Q: The target is the KorB protein from Pseudomonadota, possibly a single domain of it.

Target sequence: MKSLQDMTDDELKEQRQAIESELQKRLAKQKSEAKRQIVELAKNHNIDLGELAGKEKVYKNPENPWETWSGKGRKPKWVTDALEQGKTLDDLAAS

Starting minibinder: DKLEALLDEMIEALPKLNEAILEAERLVKKGASPKVIYNAIRKAFKAFEAFDELMDELEREEEES

Backbone model:
């Protein structure tokens, strides 16, 4: 077993890339499993997945209309920039 | 650097997503009211959407390299 202090910079970069690749694979698998569990819960309780999702497009970047945000999850940079300029989410709403 | 930040964010978000799913499952097993169950499932789905958005960003970062 080779210690970190004995590795070359290139060996360290390769190990970092391998670790990042493995983490991505695990996260993708966990996402798939989580989706399956949520879909099964919704199905068993007669909940329409479309109702849970809401509207696909709630907000649009006024400078780049193809950039949209549903209002869910992490705010994109264009949203945070607009808020810092003093705009509100109502100002960004698509309709 | 951005790839690393996205991975870290997803790793921190994963237990929160799983906790929301487990809570919905517990409420179902306890026979909670339909409204309570619906709200728990909706909460889990919102956590999933946030996680899915991070995965989409991660995939975009890989394609740009």
């Amino acid at each position: 077993m080779k210690s970190l202090q004995d590795m070359t910079d290139d060996e360290l970069k390769e190990q970092r890339q391998a670790i990042e690749s493995e983490l991505q694979k695990r996260l993708a698998k966990q996402k798939s499993e989580a989706k399956r569990q949520i879909v099964e819960l919704a199905k068993n309780h007669n909940i329409d997945l479309g109702e849970l999702a809401g509207k696909e497009k709630v907000y649009k970047n006024p400078e780049n209309p193809w950039e949209t945000w549903s209002g869910k999850g992490r705010k994109p940079k264009w949203v945070t920039d607009a808020l810092e300029q003093g705009k509100t989410l109502d100002d960004l709403a698509a309709s | 650097d951005k790839l690393e930040a996205l991975l870290d964010e997803m790793i921190e978000a994963l237990p929160k997503l799983n906790e929301a799913i487990l809570e919905a499952e517990r409420l179902v097993k306890k026979g909670a009211s339909p409204k309570v169950i619906y709200n728990a499932i909706r909460k889990a789905f919102k956590a999933f959407e946030a996680f899915d958005e991070l995965m989409d960003e991660l995939e975009r970062e890989e394609e740009e390299s």

A: Every structure and binding effect here is a computed prediction, not a measurement.

Q: The first step changes the binder's phenylalanine 48 to aspartate, alanine 50 to serine, phenylalanine 51 to isoleucine and glutamate 62 to lysine. Phe48 packs against target Lys31, Lys35 and Ile38, Phe51 against Leu27 and Lys31, and Glu62 hydrogen-bonds to Gln24. Is binding expected to rise or fall?

A: Fall, by prediction, so the starting design remains the parent. Asp48 forms salt bridges with both target lysines, but Ile51 misses Leu27. Exposed charge pairs probably cannot replace the aromatic packing.

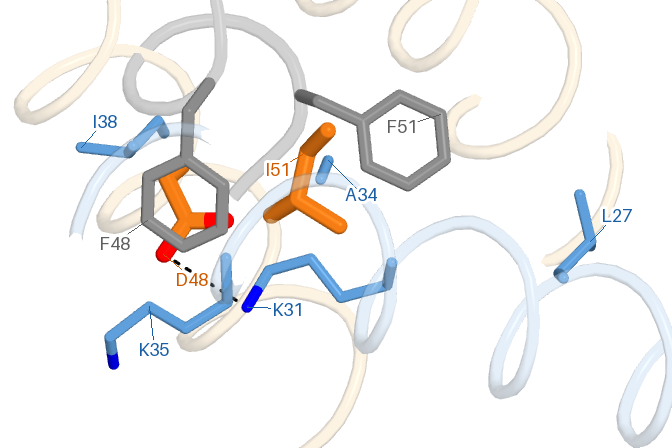
Phenylalanine 48 to aspartate and phenylalanine 51 to isoleucine near target Leu27, Lys31 and Lys35, with old side chains gray, new ones orange and target residues blue. Here and below, any dashes link polar atoms that lie close in one sampled model; the description keeps to bonds found in a majority of the models.

Q: What's the verdict on glutamate 4 to lysine, phenylalanine 45 to proline and glutamate 62 to aspartate? Glu4 pairs with target Arg16, and Phe45 covers target Ile38, Leu52 and Ala53.

A: Strongly unfavorable in prediction, with no reliable binding mode. Proline plausibly disrupts the second helix while removing a central ring.

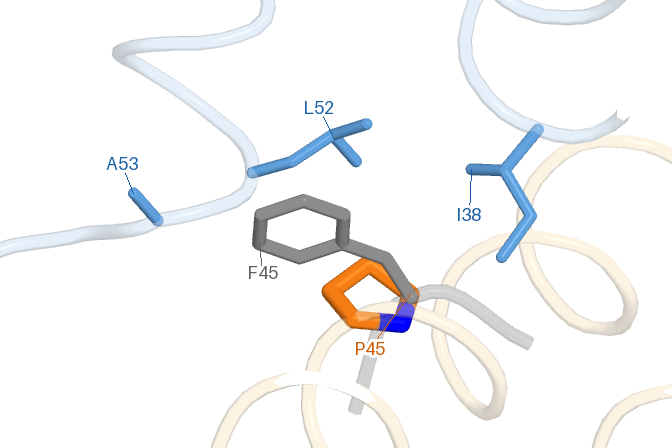
Phenylalanine 45 to proline, overlaid on the parent's pose, by target Ile38, Leu52 and Ala53.

Q: At those same sites, evaluate glutamate 4 to glutamine, phenylalanine 45 to tyrosine and glutamate 62 to aspartate: better, worse or equivalent?

A: Predicted equivalent, so the parent stays. Tyr45 keeps the ring's contacts, while Gln4 and Asp62 only graze the target. The original polar links at 4 and 62 look dispensable.

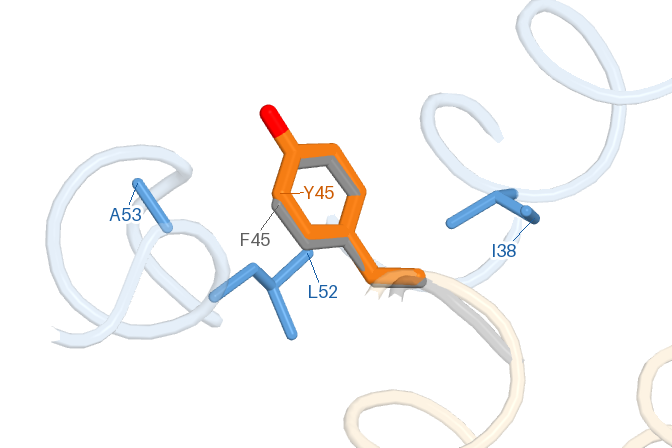
Phenylalanine 45 to tyrosine, overlaid on the new pose, by target Ile38, Leu52 and Ala53.

Q: Would isoleucine 11 to leucine, alanine 44 to arginine and glutamate 62 to tyrosine be expected to raise or lower binding? Ile11 touches target Leu23 and Leu27, Ala44 target Ile38, and Glu62 target Gln24.

A: They are predicted to lower it sharply; no dependable complex emerges. Arginine may be too large and charged for alanine's space.

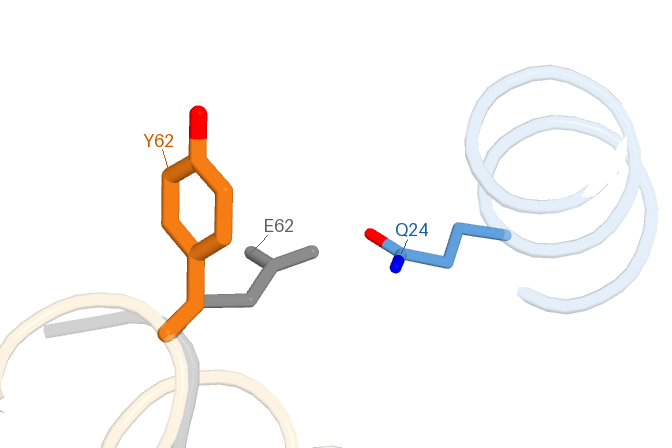
Glutamate 62 to tyrosine, overlaid on the parent's pose, by target Gln24.

Q: What's the verdict on leucine 3 to isoleucine, leucine 14 to methionine and proline 15 to alanine? Leu3 brushes target Glu20 and Gln24, Leu14 meets target Gln30, and Pro15 has no steady partner.

A: Favorable: stronger predicted binding, and this becomes the parent. Met14 reaches target Lys31 as well as Gln30, while Ile3 remains marginal. Methionine's reach may help, as may a steadier first helix without proline.

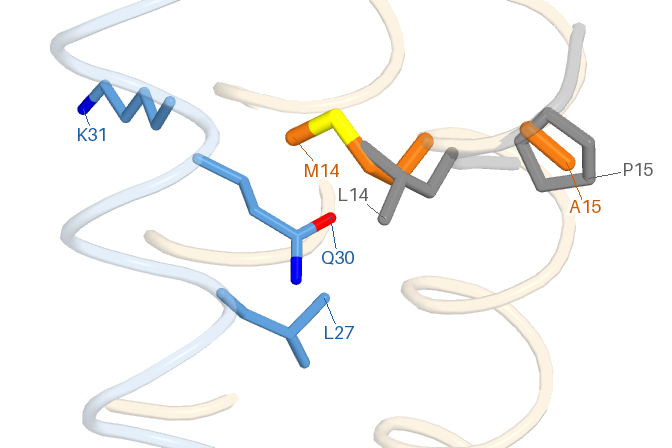
Leucine 14 to methionine and proline 15 to alanine near target Leu27, Gln30 and Lys31.

Q: Evaluate glutamate 25 to asparagine, valine 28 to serine and tyrosine 38 to phenylalanine. Their target partners are, respectively, Leu41, His45, and Ile47 with Leu52.

A: A better binder in prediction, and the new parent. Ser28 hydrogen-bonds to target His45, Asn25 stays on Leu41, and Phe38 contacts Ile47 and Glu51. The hydrogen bond could help, as could shedding a charge beside leucine.

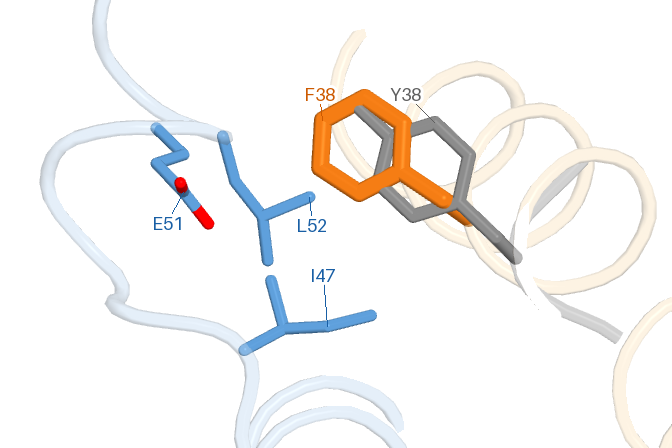
Tyrosine 38 to phenylalanine near target Ile47, Glu51 and Leu52.

Q: Are leucine 7 to isoleucine, methionine 14 to glutamine and leucine 58 to glycine predicted to raise or lower binding? They currently touch target Glu20, Gln30 with Lys31, and Gln24, respectively.

A: Lower it, as modelled. Ile7 adds target Leu23 and Gln24, but Gln14 trades Lys31 for Leu27, and Gly58 loses contact. Glycine may also loosen the helix.

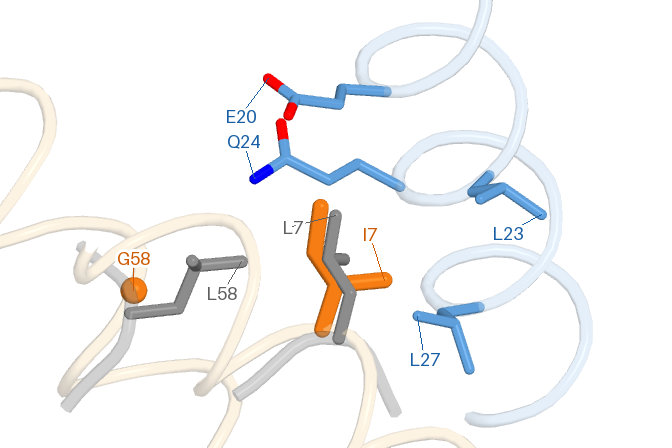
Leucine 7 to isoleucine and leucine 58 to glycine near target Glu20, Leu23 and Gln24.

Q: What's the verdict on asparagine 25 to glycine, isoleucine 37 to tryptophan and aspartate 52 to asparagine? Asn25 touches target Leu41, Ile37 target His45, and Asp52 salt-bridges target Lys31.

A: Unfavorable: weaker predicted binding. Trp37 gains target Ile47, but Gly25 hardly reaches Leu41, and Asn52 offers Lys31 only a neutral hydrogen bond. Those losses probably outweigh the larger ring.

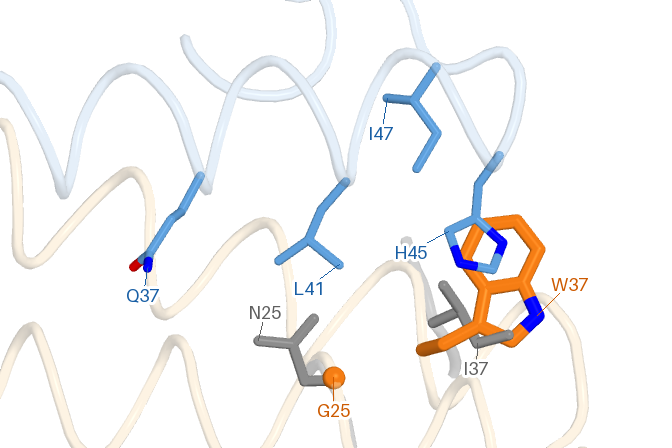
Isoleucine 37 to tryptophan and asparagine 25 to glycine near target Leu41, His45 and Ile47.

Q: Evaluate alanine 44 to serine, lysine 46 to methionine and phenylalanine 51 to histidine. Ala44 meets target Ile38, Lys46 skims target Leu52, Gly54 and Lys55, and Phe51 spans target Leu27 and Lys31.

A: Predicted worse. Ser44 retains its contact and Met46 has none that lasts. His51 loses target Leu27, as isoleucine did, suggesting that this spot favors a large nonpolar ring.

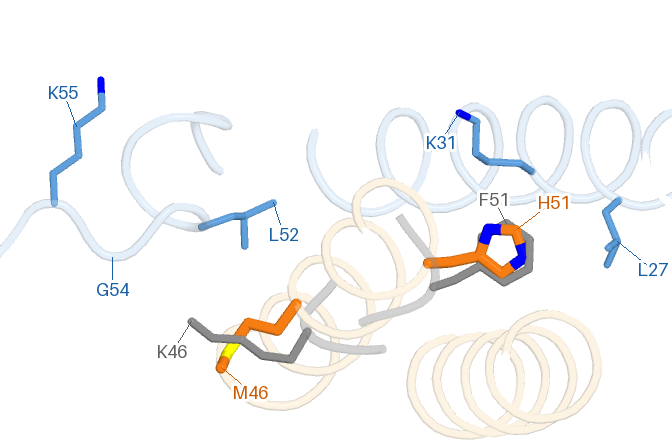
Phenylalanine 51 to histidine and lysine 46 to methionine near target Leu27, Lys31 and Leu52.

Q: Would methionine 14 to leucine, alanine 24 to lysine and arginine 42 to glycine be expected to raise or lower binding? Met14 contacts target Gln30 and Lys31, Ala24 grazes target Leu41, and Arg42 rests on target Leu52.

A: Lower it greatly, by prediction, leaving the placement uncertain. The starting design accommodates Leu14, so crowding by Lys24 or helix weakening by Gly42 seems likelier.

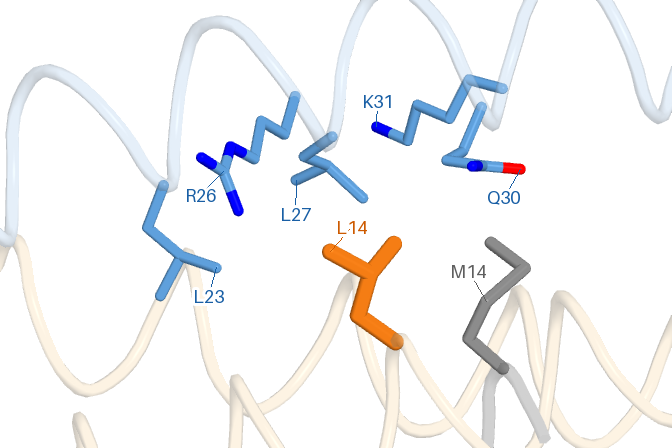
Methionine 14 to leucine near target Leu27, Gln30 and Lys31.

Q: What's the verdict on methionine 10 to isoleucine, arginine 42 to glutamate and leucine 58 to isoleucine? They lie against target Leu27, Leu52 and Gln24, respectively.

A: Unfavorable in prediction. Each keeps its partner, while packing elsewhere shifts both ways, including the binder's Ile11 leaving target Leu27. The contacts give no clear explanation.

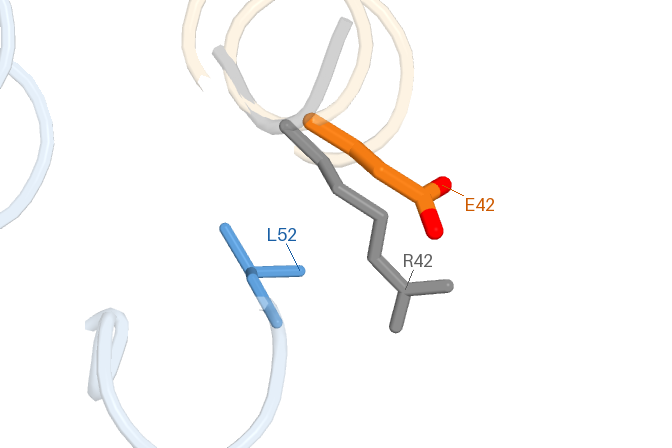
Arginine 42 to glutamate, overlaid on the new pose, by target Leu52.

Q: Evaluate leucine 7 to arginine, isoleucine 41 to lysine and glutamate 49 to methionine. Leu7 touches target Glu20, Ile41 sits against target Leu41 and Leu52, and Glu49 has no lasting contact.

A: A much worse binder in prediction, without a convincing complex. Burying Lys41's charge among the target's leucines is the likely problem.

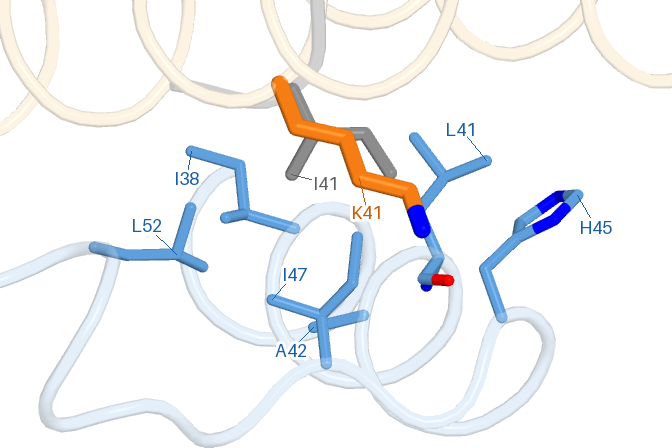
Isoleucine 41 to lysine, overlaid on the parent's pose, by target Ile38, Leu41 and Leu52.

Q: Are asparagine 25 to phenylalanine, isoleucine 41 to tyrosine and phenylalanine 45 to isoleucine predicted to raise or lower binding? Between them, the current residues cover target Ile38, Leu41, Leu52 and Ala53.

A: They are expected to lower it steeply, and no trustworthy arrangement appears. Shape seems to matter alongside hydrophobicity: Tyr41 may overfill its space while Ile45 leaves a gap.

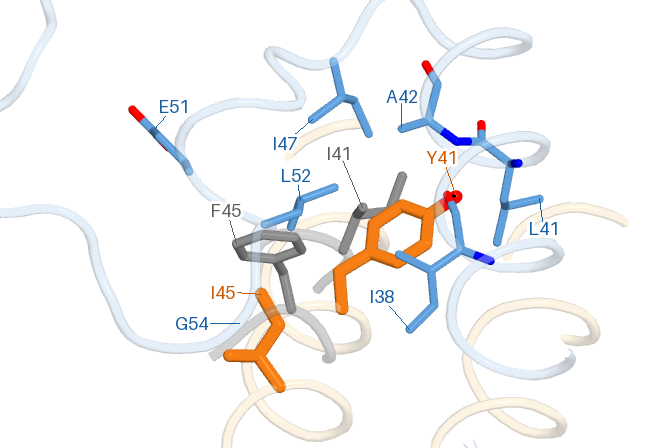
Isoleucine 41 to tyrosine and phenylalanine 45 to isoleucine near target Ile38, Leu41 and Leu52.

Q: What's the verdict on methionine 14 to asparagine, arginine 42 to asparagine, glutamate 49 to lysine and phenylalanine 51 to valine? Glu49 is free; the others cover target Leu27, Gln30, Lys31 and Leu52.

A: Unfavorable: weaker predicted binding. Asn14 hydrogen-bonds to target Gln30 and Asn42 to the backbone of target Ala53, which Lys49 brushes. Val51 loses target Leu27. Again, polar gains seem not to repay lost packing.

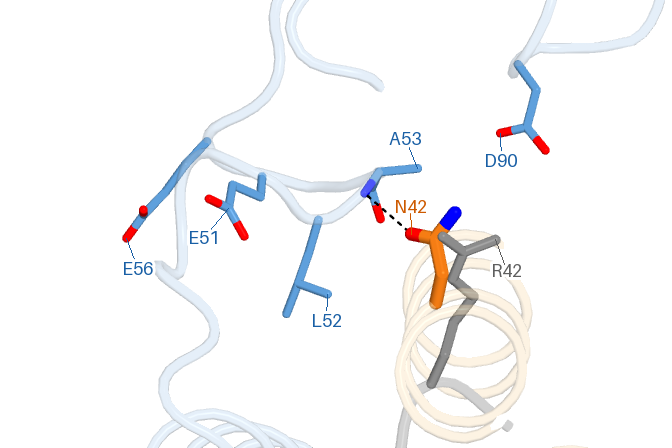
Arginine 42 to asparagine near target Glu51, Leu52 and Ala53.

Q: Evaluate lysine 46 to leucine, aspartate 52 to glutamate, methionine 55 to glutamate and glutamate 61 to alanine. Asp52 pairs with target Lys31, Met55 touches target Ala28 and Lys31, and the others make little or no contact.

A: Equivalent in prediction, so nothing carries forward. Glu52 and Glu55 both salt-bridge target Lys31, perhaps offsetting methionine's lost packing on Ala28.

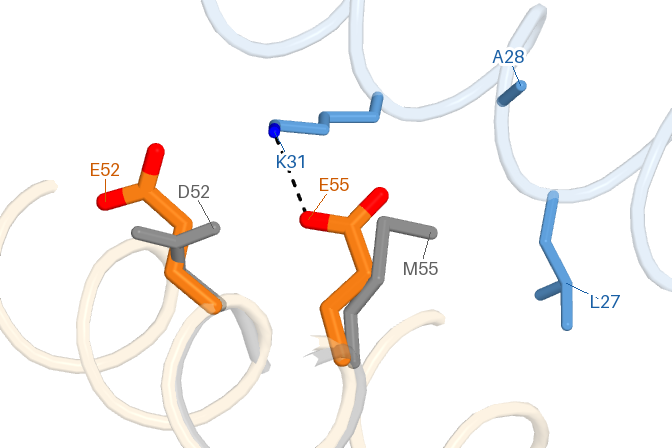
Methionine 55 to glutamate and aspartate 52 to glutamate near target Ala28 and Lys31.

Q: Would isoleucine 21 to arginine, isoleucine 37 to proline and phenylalanine 38 to tryptophan be expected to raise or lower binding? Ile21 nestles against target Ala34, Gln37 and Ile38, Ile37 against His45, and Phe38 against Ile47 and Glu51.

A: Lower it markedly, by prediction, with no credible docking. Arg21 brings charge to a largely nonpolar patch, and Pro37 may distort the helix.

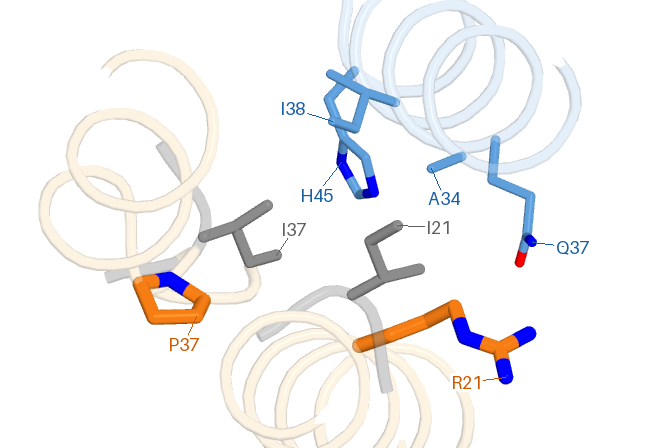
Isoleucine 21 to arginine and isoleucine 37 to proline, overlaid on the parent's pose, by target Ala34, Ile38 and His45.

Q: What's the verdict on methionine 10 to isoleucine, isoleucine 21 to lysine, isoleucine 41 to arginine and glutamate 62 to asparagine? Their target partners include Leu27, Ile38, Leu41 and Gln24, respectively.

A: Very unfavorable in prediction, and the complex is again unresolved. Positive charges at 21 and 41 probably disrupt the hydrophobic center, consistent with the earlier steps there.

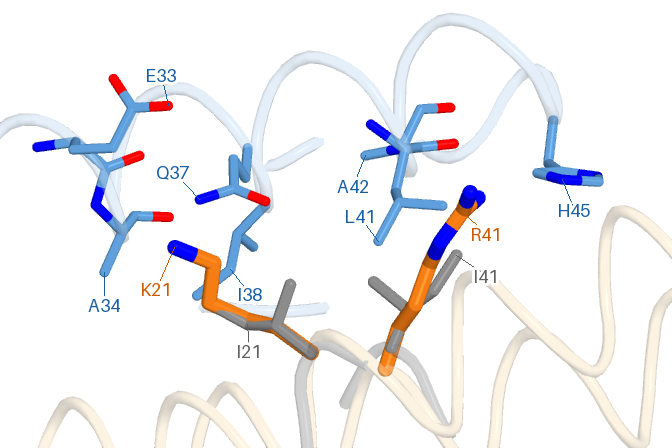
Isoleucine 41 to arginine and isoleucine 21 to lysine, overlaid on the parent's pose, by target Ala34, Ile38 and Leu41.

Q: Evaluate methionine 14 to alanine, asparagine 25 to valine and methionine 55 to leucine. Both methionines touch target Lys31, and Asn25 touches target Leu41.

A: Predicted worse. Val25 keeps its partner, but Ala14 and Leu55 only skim the target, and the binder's Ile11 leaves target Leu27. Shorter side chains probably leave this area underpacked.

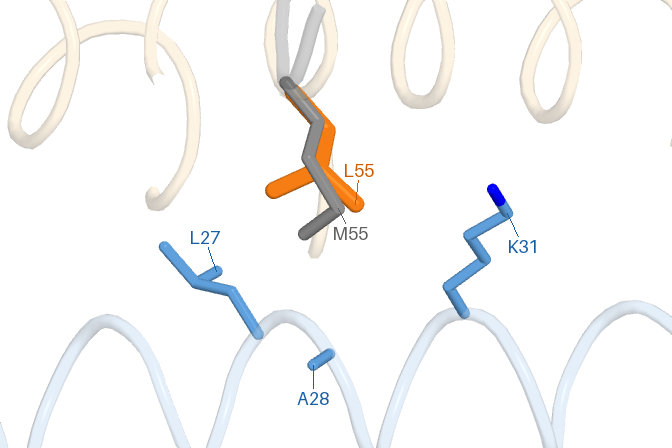
Methionine 55 to leucine near target Leu27, Ala28 and Lys31.

Q: Are aspartate 1 to serine, glutamate 4 to methionine, methionine 55 to glutamate and glutamate 62 to arginine predicted to raise or lower binding? Asp1 is free, Glu4 grazes target Glu20, Met55 touches target Ala28 and Lys31, and Glu62 hydrogen-bonds to target Gln24.

A: Raise it, as modelled, making this the parent. Met4 packs against target Glu20, Glu55 salt-bridges Lys31, and Arg62 keeps the bond to Gln24. Glu55 also features in an equivalent step, so removing acids near target Glu20 may matter more, though no substitution is isolated.

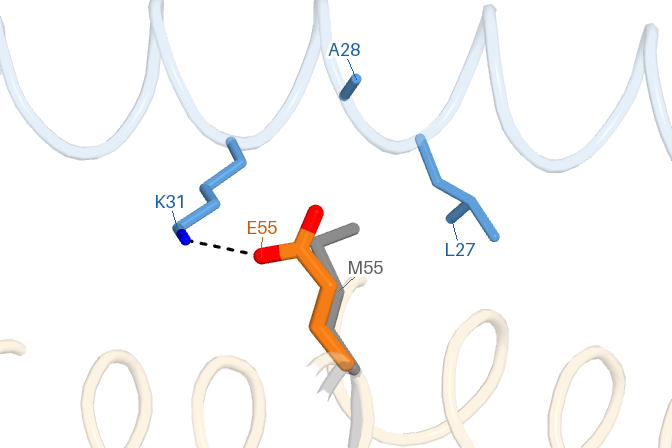
Methionine 55 to glutamate near target Leu27, Ala28 and Lys31.

Q: Which design is best overall?

A: That last one, predicted to bind far better than the start, with a confidently modelled interface. It carries Ile3, Met14 and Ala15, then Asn25, Ser28 and Phe38, then Ser1, Met4, Glu55 and Arg62.

Final sequence: SKIMALLDEMIEAMAKLNEAILEANRLSKKGASPKVIFNAIRKAFKAFEAFDELEDELEREREES

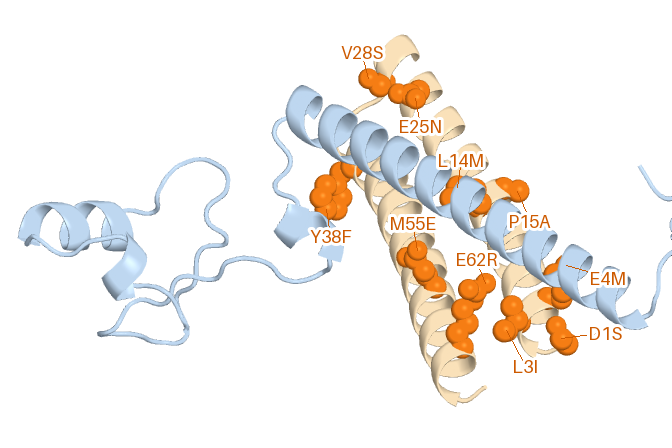
The final complex, with the target pale blue, the binder pale orange and side chains that differ from the start as orange spheres.

Q: What does this target want from a binder?

A: The predictions favor a closely fitted hydrophobic center: the binder's Ile21, Ile41, small Ala44 and an aromatic ring at 45 against target Ala34, Ile38, Leu41 and Leu52. Alongside, they favor the binder's Phe48, Phe51 and long Met14 over target Leu27, Lys31 and Lys35.

Polar groups suit the edges: acids at binder positions 52 and 55 for target Lys31, Ser28 for target His45, and a hydrogen-bonding residue at 62 for target Gln24. Near target Glu20, uncharged side chains look preferable.

Since substitutions come in groups, these preferences are inferences. They argue against charge at binder positions 21, 41 or 44, introducing proline or glycine into the helices, and trading aromatic packing for polar contacts.